Nanobody designs against a Dactylosporangium UPF0102 protein

The site on the UPF0102 protein GCM10007977_022110 from Dactylosporangium mixes two kinds of chemistry. A helix and its neighboring strands and loops present hydrophobic side chains close to arginines and other polar groups, so a binder has to cover nonpolar surface without stranding charges away from water. Every effect on binding described here was predicted by computation, as was every structure, and none was measured.

Target sequence: MAESRAMTHHNQIVAGYGERLAGRYLVSQGLVILDRNWLTPRGELDLIARDGPDVVFVEVKTRRSVRYGGPAEAVVPSKARRVRRLALQWLASNDASYRNVRFDVVSILLSRPIAVQHLRGAF

Starting nanobody sequence: QVQLVESGGGLVQAGGSLRLSCAASGFTSRIAATYWYRQAPGKEREWVAAIITFLNSIEYADSVKGRFTISRDNAKNTVYLQMNSLKPEDTAVYYCYVIARNEYWGQGTQVTVSA

In silico complex, binder last:
Amino acid sequence: MAESRAMTHHNQIVAGYGERLAGRYLVSQGLVILDRNWLTPRGELDLIARDGPDVVFVEVKTRRSVRYGGPAEAVVPSKARRVRRLALQWLASNDASYRNVRFDVVSILLSRPIAVQHLRGAF
Amino acid sequence: QVQLVESGGGLVQAGGSLRLSCAASGFTSRIAATYWYRQAPGKEREWVAAIITFLNSIEYADSVKGRFTISRDNAKNTVYLQMNSLKPEDTAVYYCYVIARNEYWGQGTQVTVSA
């Protein structure tokens, strides 16, 4: 019980760090961060960014070790559907218009040096 | 007050056609997508079709592809489901489901397809 709670808290810290790294990475690639950790009762959008005329919803995956250093995990269909529905809610809550909507994955491996994999249009 | 009103259900013989309507009113935000779901007695609600305006896509469940067509009339703020070549297994209560700032369900309209 205590170890499970400690691991859950640790995973939240690691996820938060990974999301900050992903945000800095996206800015370095010329994207503008529009929103972070947008929460609803049905889930969360990790990062929302503008890529020129397009809006991009970014799922961030953070891994702590090379043991899990294989290819970035795909977003399973049920998660993809949830993220797309949350994205629709975010768009409906904002007045701005965008040319296209894109769904990306950014995978962060907390290695030395930090490894970033950016999969544009991943889902 | 937000309202979704489904209409167009009824009894039809196998092979026949019906057109369902989902009329939306009272929304204070843009409507991002409209979905049709259906639920047969004793079964779970299942997705049928979607028109996702904000993503410029129209999608269908495999069981209805080629037989059903979803469309939107912008002037009337209404989404339609044209159902052709109806089969007894299409018998269900059909619900519209709308994503805007919030999520909304209609109360449903009964479709019954006789053999």
């Amino acid at each position: 019980m205590a170890e499970s709670r400690a691991m859950t808290h640790h995973n939240q810290i690691v996820a938060g760090y990974g999301e900050r790294l992903a945000g800095r990475y996206l800015v370095s690639q010329g994207l503008v961060i529009l929103d972070r950790n947008w929460l609803t009762p049905r889930g969360e959008l990790d990062l929302i960014a503008r890529d020129g005329p397009d809006v991009v919803f970014v799922e961030v995956k953070t891994r702590r070790s090379v043991r899990y250093g294989g290819p970035a995990e795909a977003v399973v269909p049920s998660k993809a559907r949830r993220v797309r529905r949350l994205a629709l809610q975010w768009l409906a809550s904002n007045d701005a218009s965008y040319r296209n909507v894109r769904f990306d994955v950014v995978s962060i491996l907390l290695s030395r040096p930090i490894a970033v994999q950016h999969l544009r249009g991943a889902f | 007050q937000v309202q979704l009103v489904e209409s167009g259900g009824g009894l039809v013989q196998a092979g026949g056609s019906l057109r369902l309507s989902c009329a939306a009113s009272g929304f204070t935000s843009r409507i991002a997508a409209t979905y049709w779901y259906r639920q047969a007695p004793g079964k779970e609600r299942e997705w049928v079709a979607a028109i996702i305006t904000f993503l410029n896509s129209i999608e269908y469940a495999d069981s209805v592809k080629g037989r059903f067509t979803i469309s939107r009339d912008n002037a009337k703020n209404t989404v339609y489901l044209q159902m052709n070549s109806l089969k007894p297994e299409d018998t269900a209560v059909y619900y519209c489901y709308v994503i805007a700032r919030n999520e909304y369900w209609g109360q449903g309209t009964q479709v019954t397809v006789s053999a």

Residues are numbered sequentially along each chain, not by an antibody scheme. At the start, binder A32, I52, F54, L55 and I99 surrounded L88 on the target helix. Binder Y35, Y37 and I99 met target R85, and binder E103 paired with target R42. Each design made replacements in the parent, meaning the best nanobody up to that point.

F54R, in CDR2, greatly reduced predicted binding. The phenylalanine had rested against target L88, L91 and A92, and with arginine the nanobody could not be placed reliably. A charged group was probably a poor match for this nonpolar face of the helix.

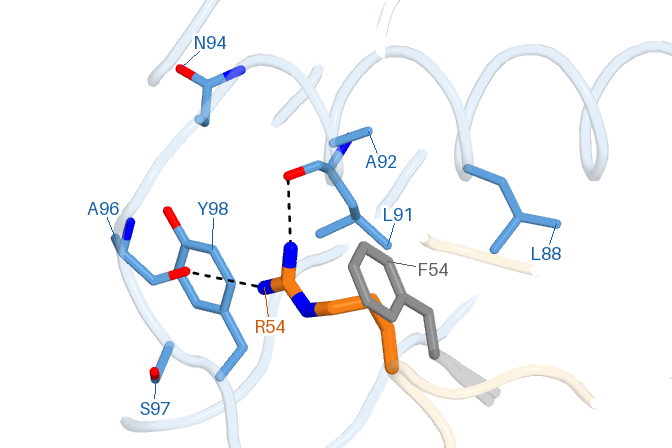
F54R near target L88, L91 and A92, with the old side chain in gray, the new one in orange and target residues in blue. The close-ups each come from a single predicted structure, whose polar contacts are dashed; the discussion ignores those that don't recur across predictions.

R101N, in CDR3, left predicted binding about unchanged and was not kept. Both residues hydrogen-bonded to target Q89 through their backbone, which may explain why the long, charged side chain was dispensable. The asparagine also touched target S93, without evident benefit.

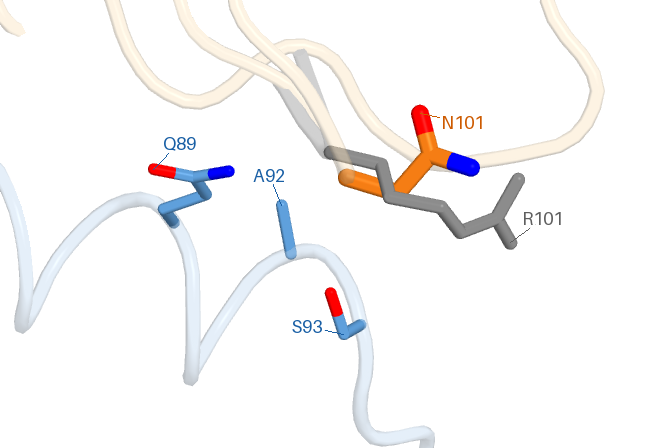
R101N beside target Q89, A92 and S93.

L55M, in CDR2, scored about level with the parent, so leucine stayed. Methionine met the same target residues, L88 on the helix and V101 and F103 on the strand. One aliphatic side chain apparently stood in for another of similar size.

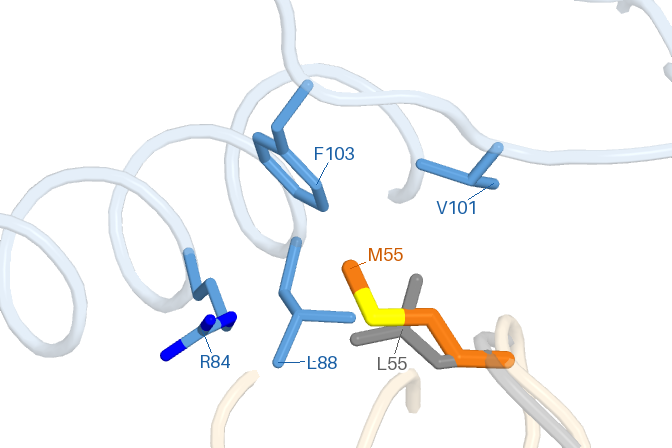
L55M with target L88, V101 and F103.

Y97E, in CDR3, improved predicted binding. The tyrosine had only grazed target R85, whereas glutamate formed a salt bridge with it. Binder E103 also gained a salt bridge to that arginine, while binder Y35 and I99 lost their packing against it. Pairing the charge seemed to be worth more than the lost packing, and this design became the parent.

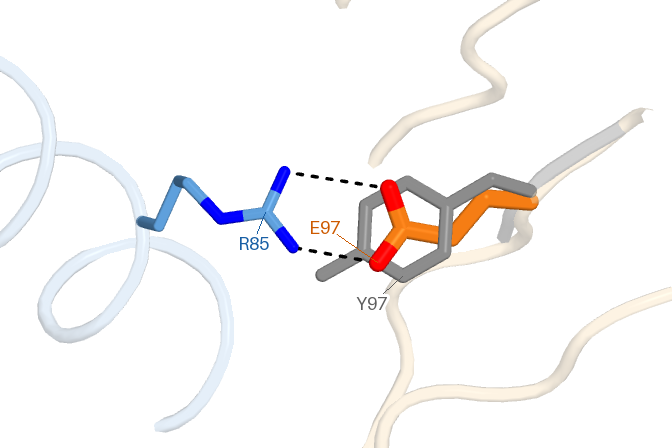
Y97E next to target R85.

A32Y in CDR1, made together with L55F, scored below the parent. Both rings reached more of the target, Y32 adding target A92 and F55 adding target R84, L91 and F103. However, the nanobody shifted, and despite new contacts elsewhere, binder R30 lost its hydrogen bonds to the backbone of target L91 and N94, and binder F54 left target A92. The added bulk may have displaced the loops, though neither replacement could be blamed alone.

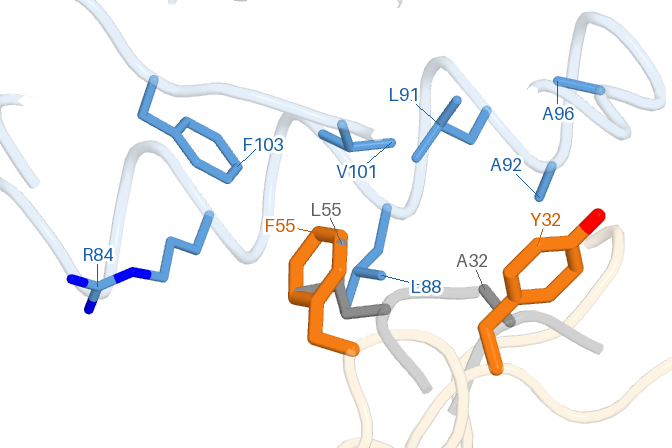
A32Y and L55F among target R84, L88, A92, V101 and F103.

E103W, in CDR3, was neither favored nor disfavored by the calculation. The glutamate's salt bridges to target R42 and R85 gave way to an indole that lay against target R42, R85, L86 and Q89 and hydrogen-bonded to the last. Binder N102 also gained a hydrogen bond to target R42. Gains and losses appeared to cancel, and the parent stood.

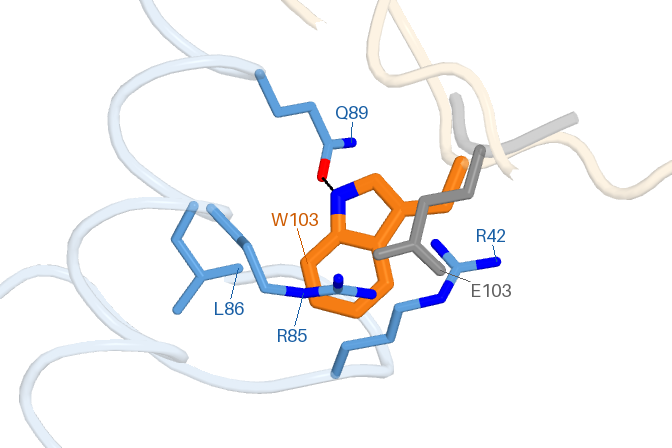
E103W with target R42, R85, L86 and Q89.

F54G with R101N reduced predicted binding. Glycine kept no lasting contact where the ring had covered target L91 and A92, while position 101 retained its backbone bond to target Q89. Since R101N alone had been neutral earlier, the missing ring was the likelier cause.

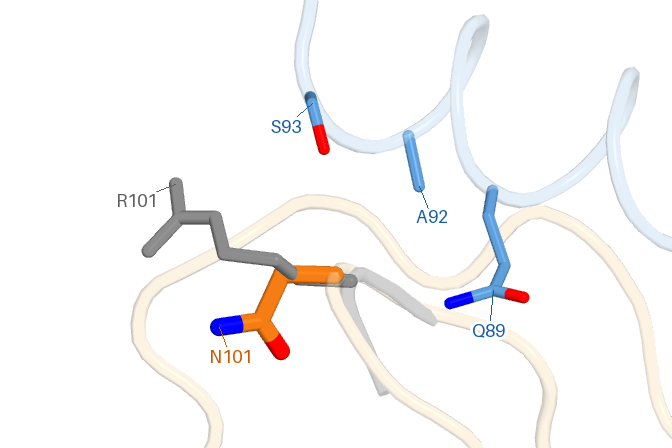
R101N near target Q89, A92 and S93.

L55F with R101N scored above the parent, and both were carried forward. Phenylalanine kept the leucine's contacts with target L88 and V101 and added target R84 and F103, while binder F54 regained target L88. The backbone bond at position 101 was unaltered. Fuller coverage of the hydrophobic patch was a plausible explanation, although L55F was not tested alone. The result also cast suspicion on A32Y in the earlier pair.

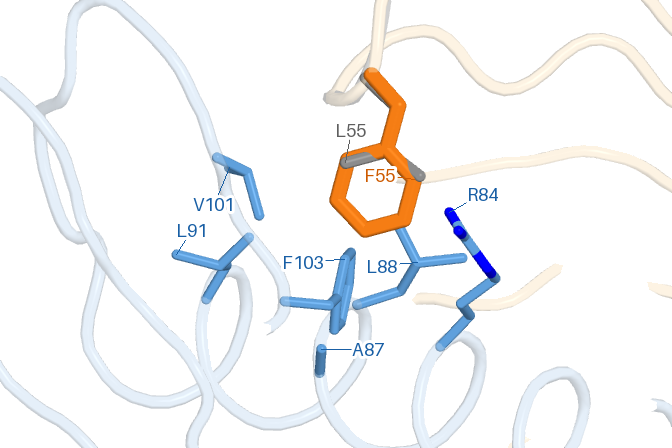
L55F among target R84, L88, V101 and F103.

E103G was strongly disfavored by the calculation. The glutamate had formed salt bridges to target R42 and R85, and glycine made only glancing contact with target R42 and Q89. Nothing replaced the lost charge pairing, and a more flexible loop may have added to the cost.

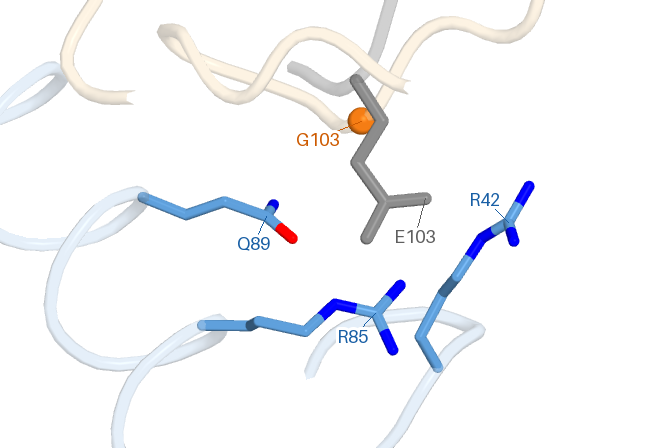
E103G beside target R42, R85 and Q89.

E103W, made now in the parent carrying F55 and N101, improved predicted binding and was kept. The salt bridges were again exchanged for contact with target R42, R85 and L86 and a hydrogen bond to target Q89, and binder N102 again bonded to target R42. An indole can lie flat against arginine while donating a hydrogen bond, which may suit this spot. The contacts were much like those of the earlier attempt, however, and did not explain the different outcome.

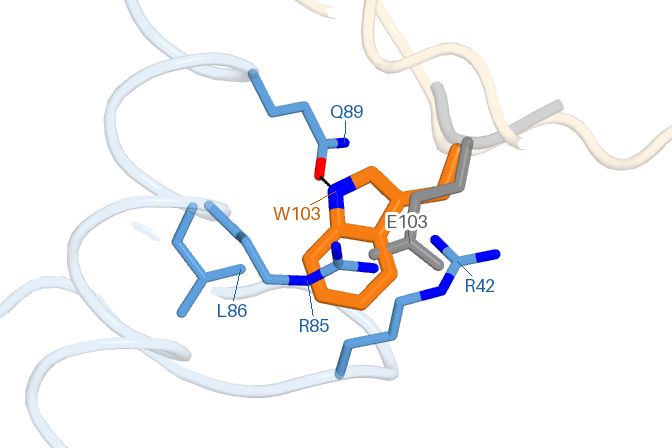
E103W alongside target R42, R85, L86 and Q89.

F54Y scored below this new parent. Phenylalanine had contacted target L88, L91 and A92 and made a backbone hydrogen bond to target Y98. Tyrosine kept only target L91, gaining a hydrogen bond to its backbone. Accommodating the hydroxyl probably drew the ring away from its broader nonpolar contact.

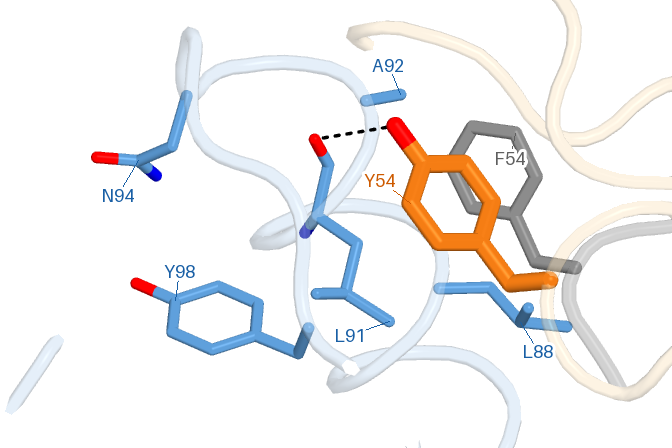
F54Y with target L88, L91, A92 and Y98.

With I99M, in CDR3, predicted binding was sharply reduced. Methionine still met target L88 and Q89 but no longer target R85. Some contacts appeared elsewhere, but binder A32 lost target L88, binder F54 lost target A92, and binder N101 lost its bond to target Q89. The compact, branched isoleucine may have seated its neighbors in a way that a longer, flexible chain could not.

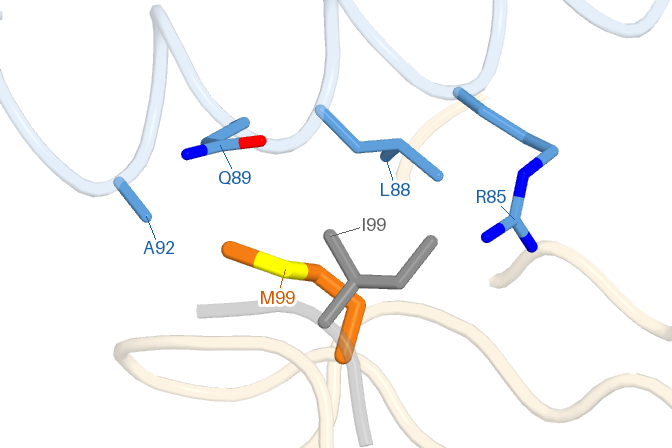
I99M near target R85, L88 and Q89.

F54M with E97L scored far below the parent. Methionine retained only target L91 from the ring's contacts, and leucine could not continue the salt bridge to target R85. Binder F55 also lost target F103. Hydrophobic coverage and charge pairing were both diminished, and their shares of the loss could not be separated.

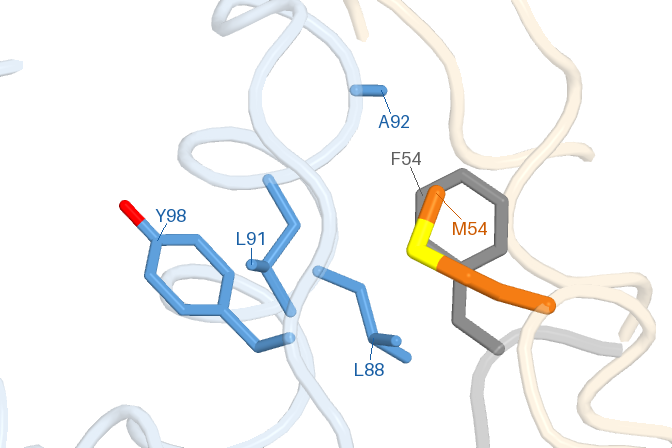
F54M beside target L88, L91, A92 and Y98.

The calculation strongly disfavored R30L, in CDR1, combined with I99E. Binder R30 had by then formed a salt bridge with target D95, and binder I99 had lain against target R85, L88 and Q89. No dependable arrangement of the complex emerged. The lost salt bridge, a carboxylate pressed against the target's leucine, or both could have been responsible.

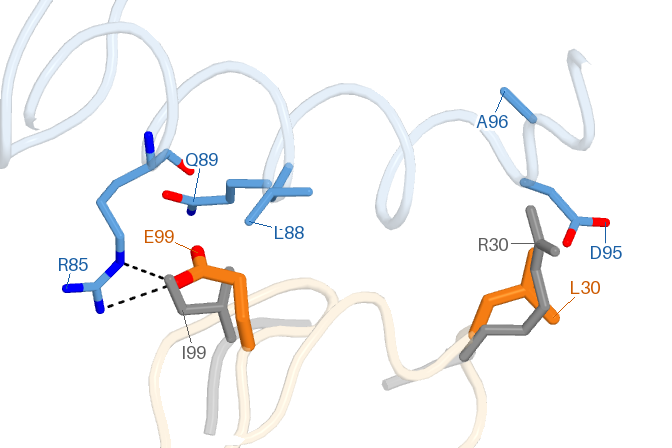
R30L and I99E with target R85, L88, Q89 and D95.

F55D with W103H greatly reduced predicted binding and left the nanobody's position uncertain. Aspartate put a charge where phenylalanine had covered target L88, V101 and F103, and histidine offered a smaller ring to target R42, R85 and L86. Either could have contributed.

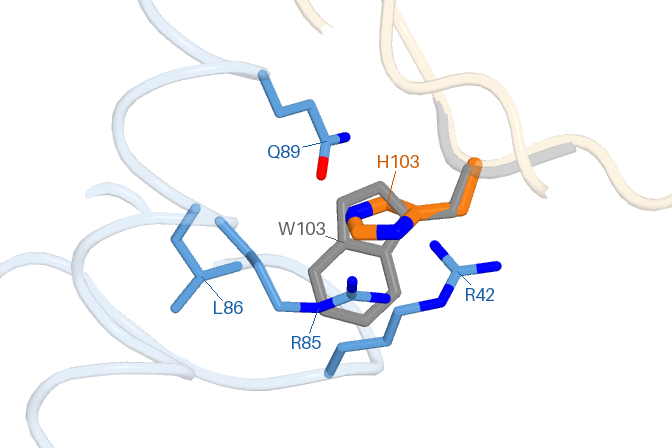
W103H, with the variant overlaid on the parent's pose, near target R42, R85, L86 and Q89.

The design carrying F55A and N101G scored far below the parent. Alanine had no persistent contact with the target, whereas glycine preserved the backbone bond to target Q89. This pointed to the loss of the ring from target L88, V101 and F103, though extra flexibility from the glycine could not be excluded.

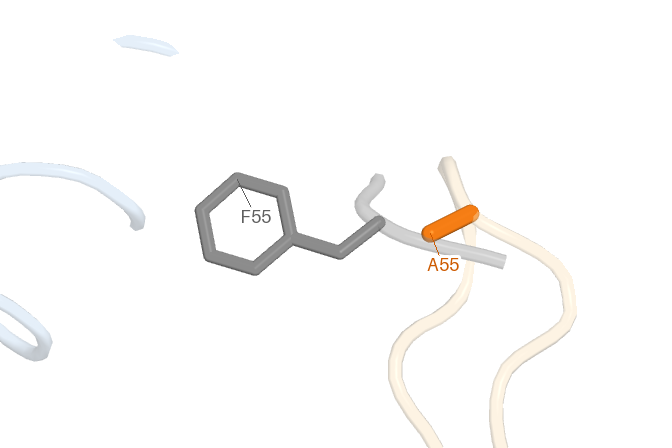
F55A, with the parent overlaid on the new pose and no target residue near enough to be drawn.

Y35R, in CDR1, was heavily disfavored. The tyrosine had only brushed target R85 and L88, and the variant gave no trustworthy placement, so direct contacts explained little. Repulsion from target R85 was one possibility, and a role for the tyrosine in supporting nearby binder side chains was another.

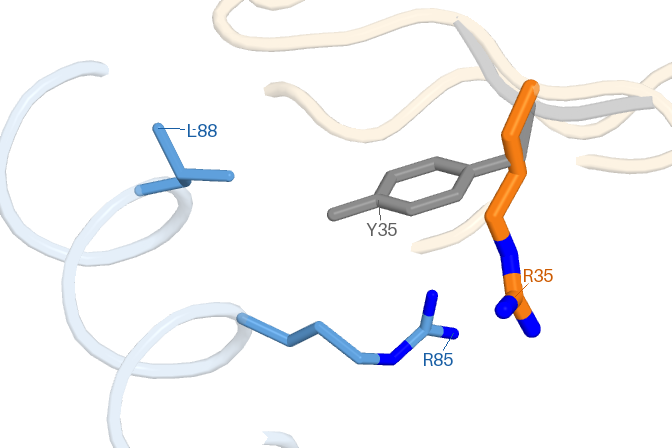
Y35R, with the variant overlaid on the parent's pose, beside target R85 and L88.

N101T reduced predicted binding. Threonine made the same backbone hydrogen bond to target Q89 as asparagine, so the contacts did not account for the difference. Branching close to the backbone may have suited the loop's shape less well than either asparagine or arginine.

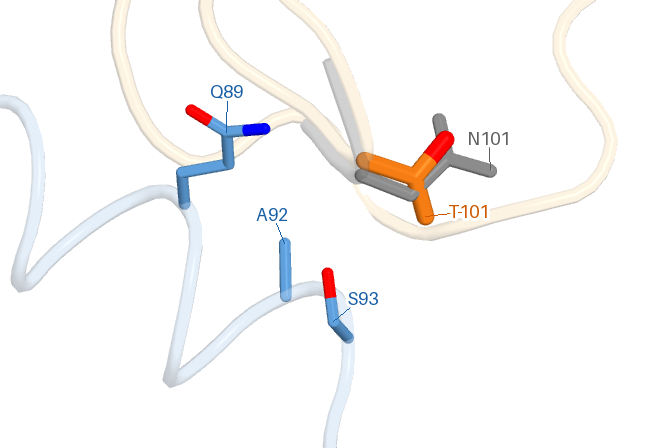
N101T with target Q89, A92 and S93.

Y35N together with F55L scored far below the parent. Asparagine held no stable contact with the target, and leucine kept target V101 while losing target L88 and F103. Binder Y37 also lost its hydrogen bond to target R85, and binder I52 came away from target L88. These wider losses fitted a supporting role for Y35, but the smaller side chain at position 55 may have shared the blame.

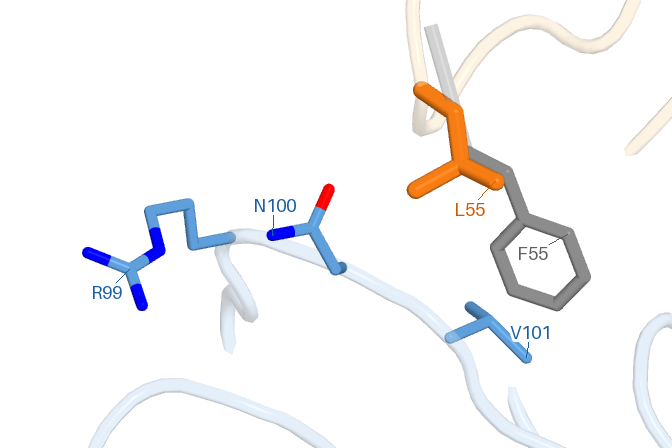
F55L, with the parent overlaid on the new pose, near target R99, N100 and V101.

The best design overall carried L55F, Y97E, R101N and E103W. Its predicted binding was greatly improved over the starting nanobody, and its interface was modelled with confidence.

Final sequence: QVQLVESGGGLVQAGGSLRLSCAASGFTSRIAATYWYRQAPGKEREWVAAIITFFNSIEYADSVKGRFTISRDNAKNTVYLQMNSLKPEDTAVYYCEVIANNWYWGQGTQVTVSA

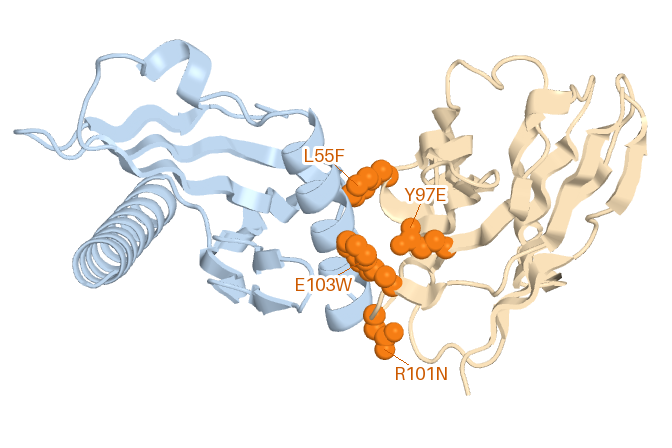
The whole final complex, with the target in pale blue, the binder in pale orange and the side chains that differ from the start as orange spheres.

The predictions favored a binder that covered the hydrophobic surface around target L88 and engaged the arginines beside it. The cover came from phenylalanine at binder position 54 against target L88, L91 and A92, phenylalanine at 55 reaching target V101 and F103, and isoleucine at 99 against the helix. Target R85 was best served by glutamate at binder position 97, with a hydrogen bond from binder Y37. Binder position 103 needed a side chain that engaged target R42 and R85, and tryptophan matched or exceeded glutamate depending on the parent. Position 101 bonded through its backbone and accepted asparagine or arginine, while threonine was disfavored.

The calculation argued against arginine or tyrosine at binder position 54, methionine at 99, glycine at 103 and arginine at 35, where tyrosine was preferred despite its light contact. With less certainty, because the replacements came in pairs, it also argued against bulk at 32, removing the ring at 54 or 55, placing an acid at 55 or 99, and giving up the salt bridges made by binder R30 and E97.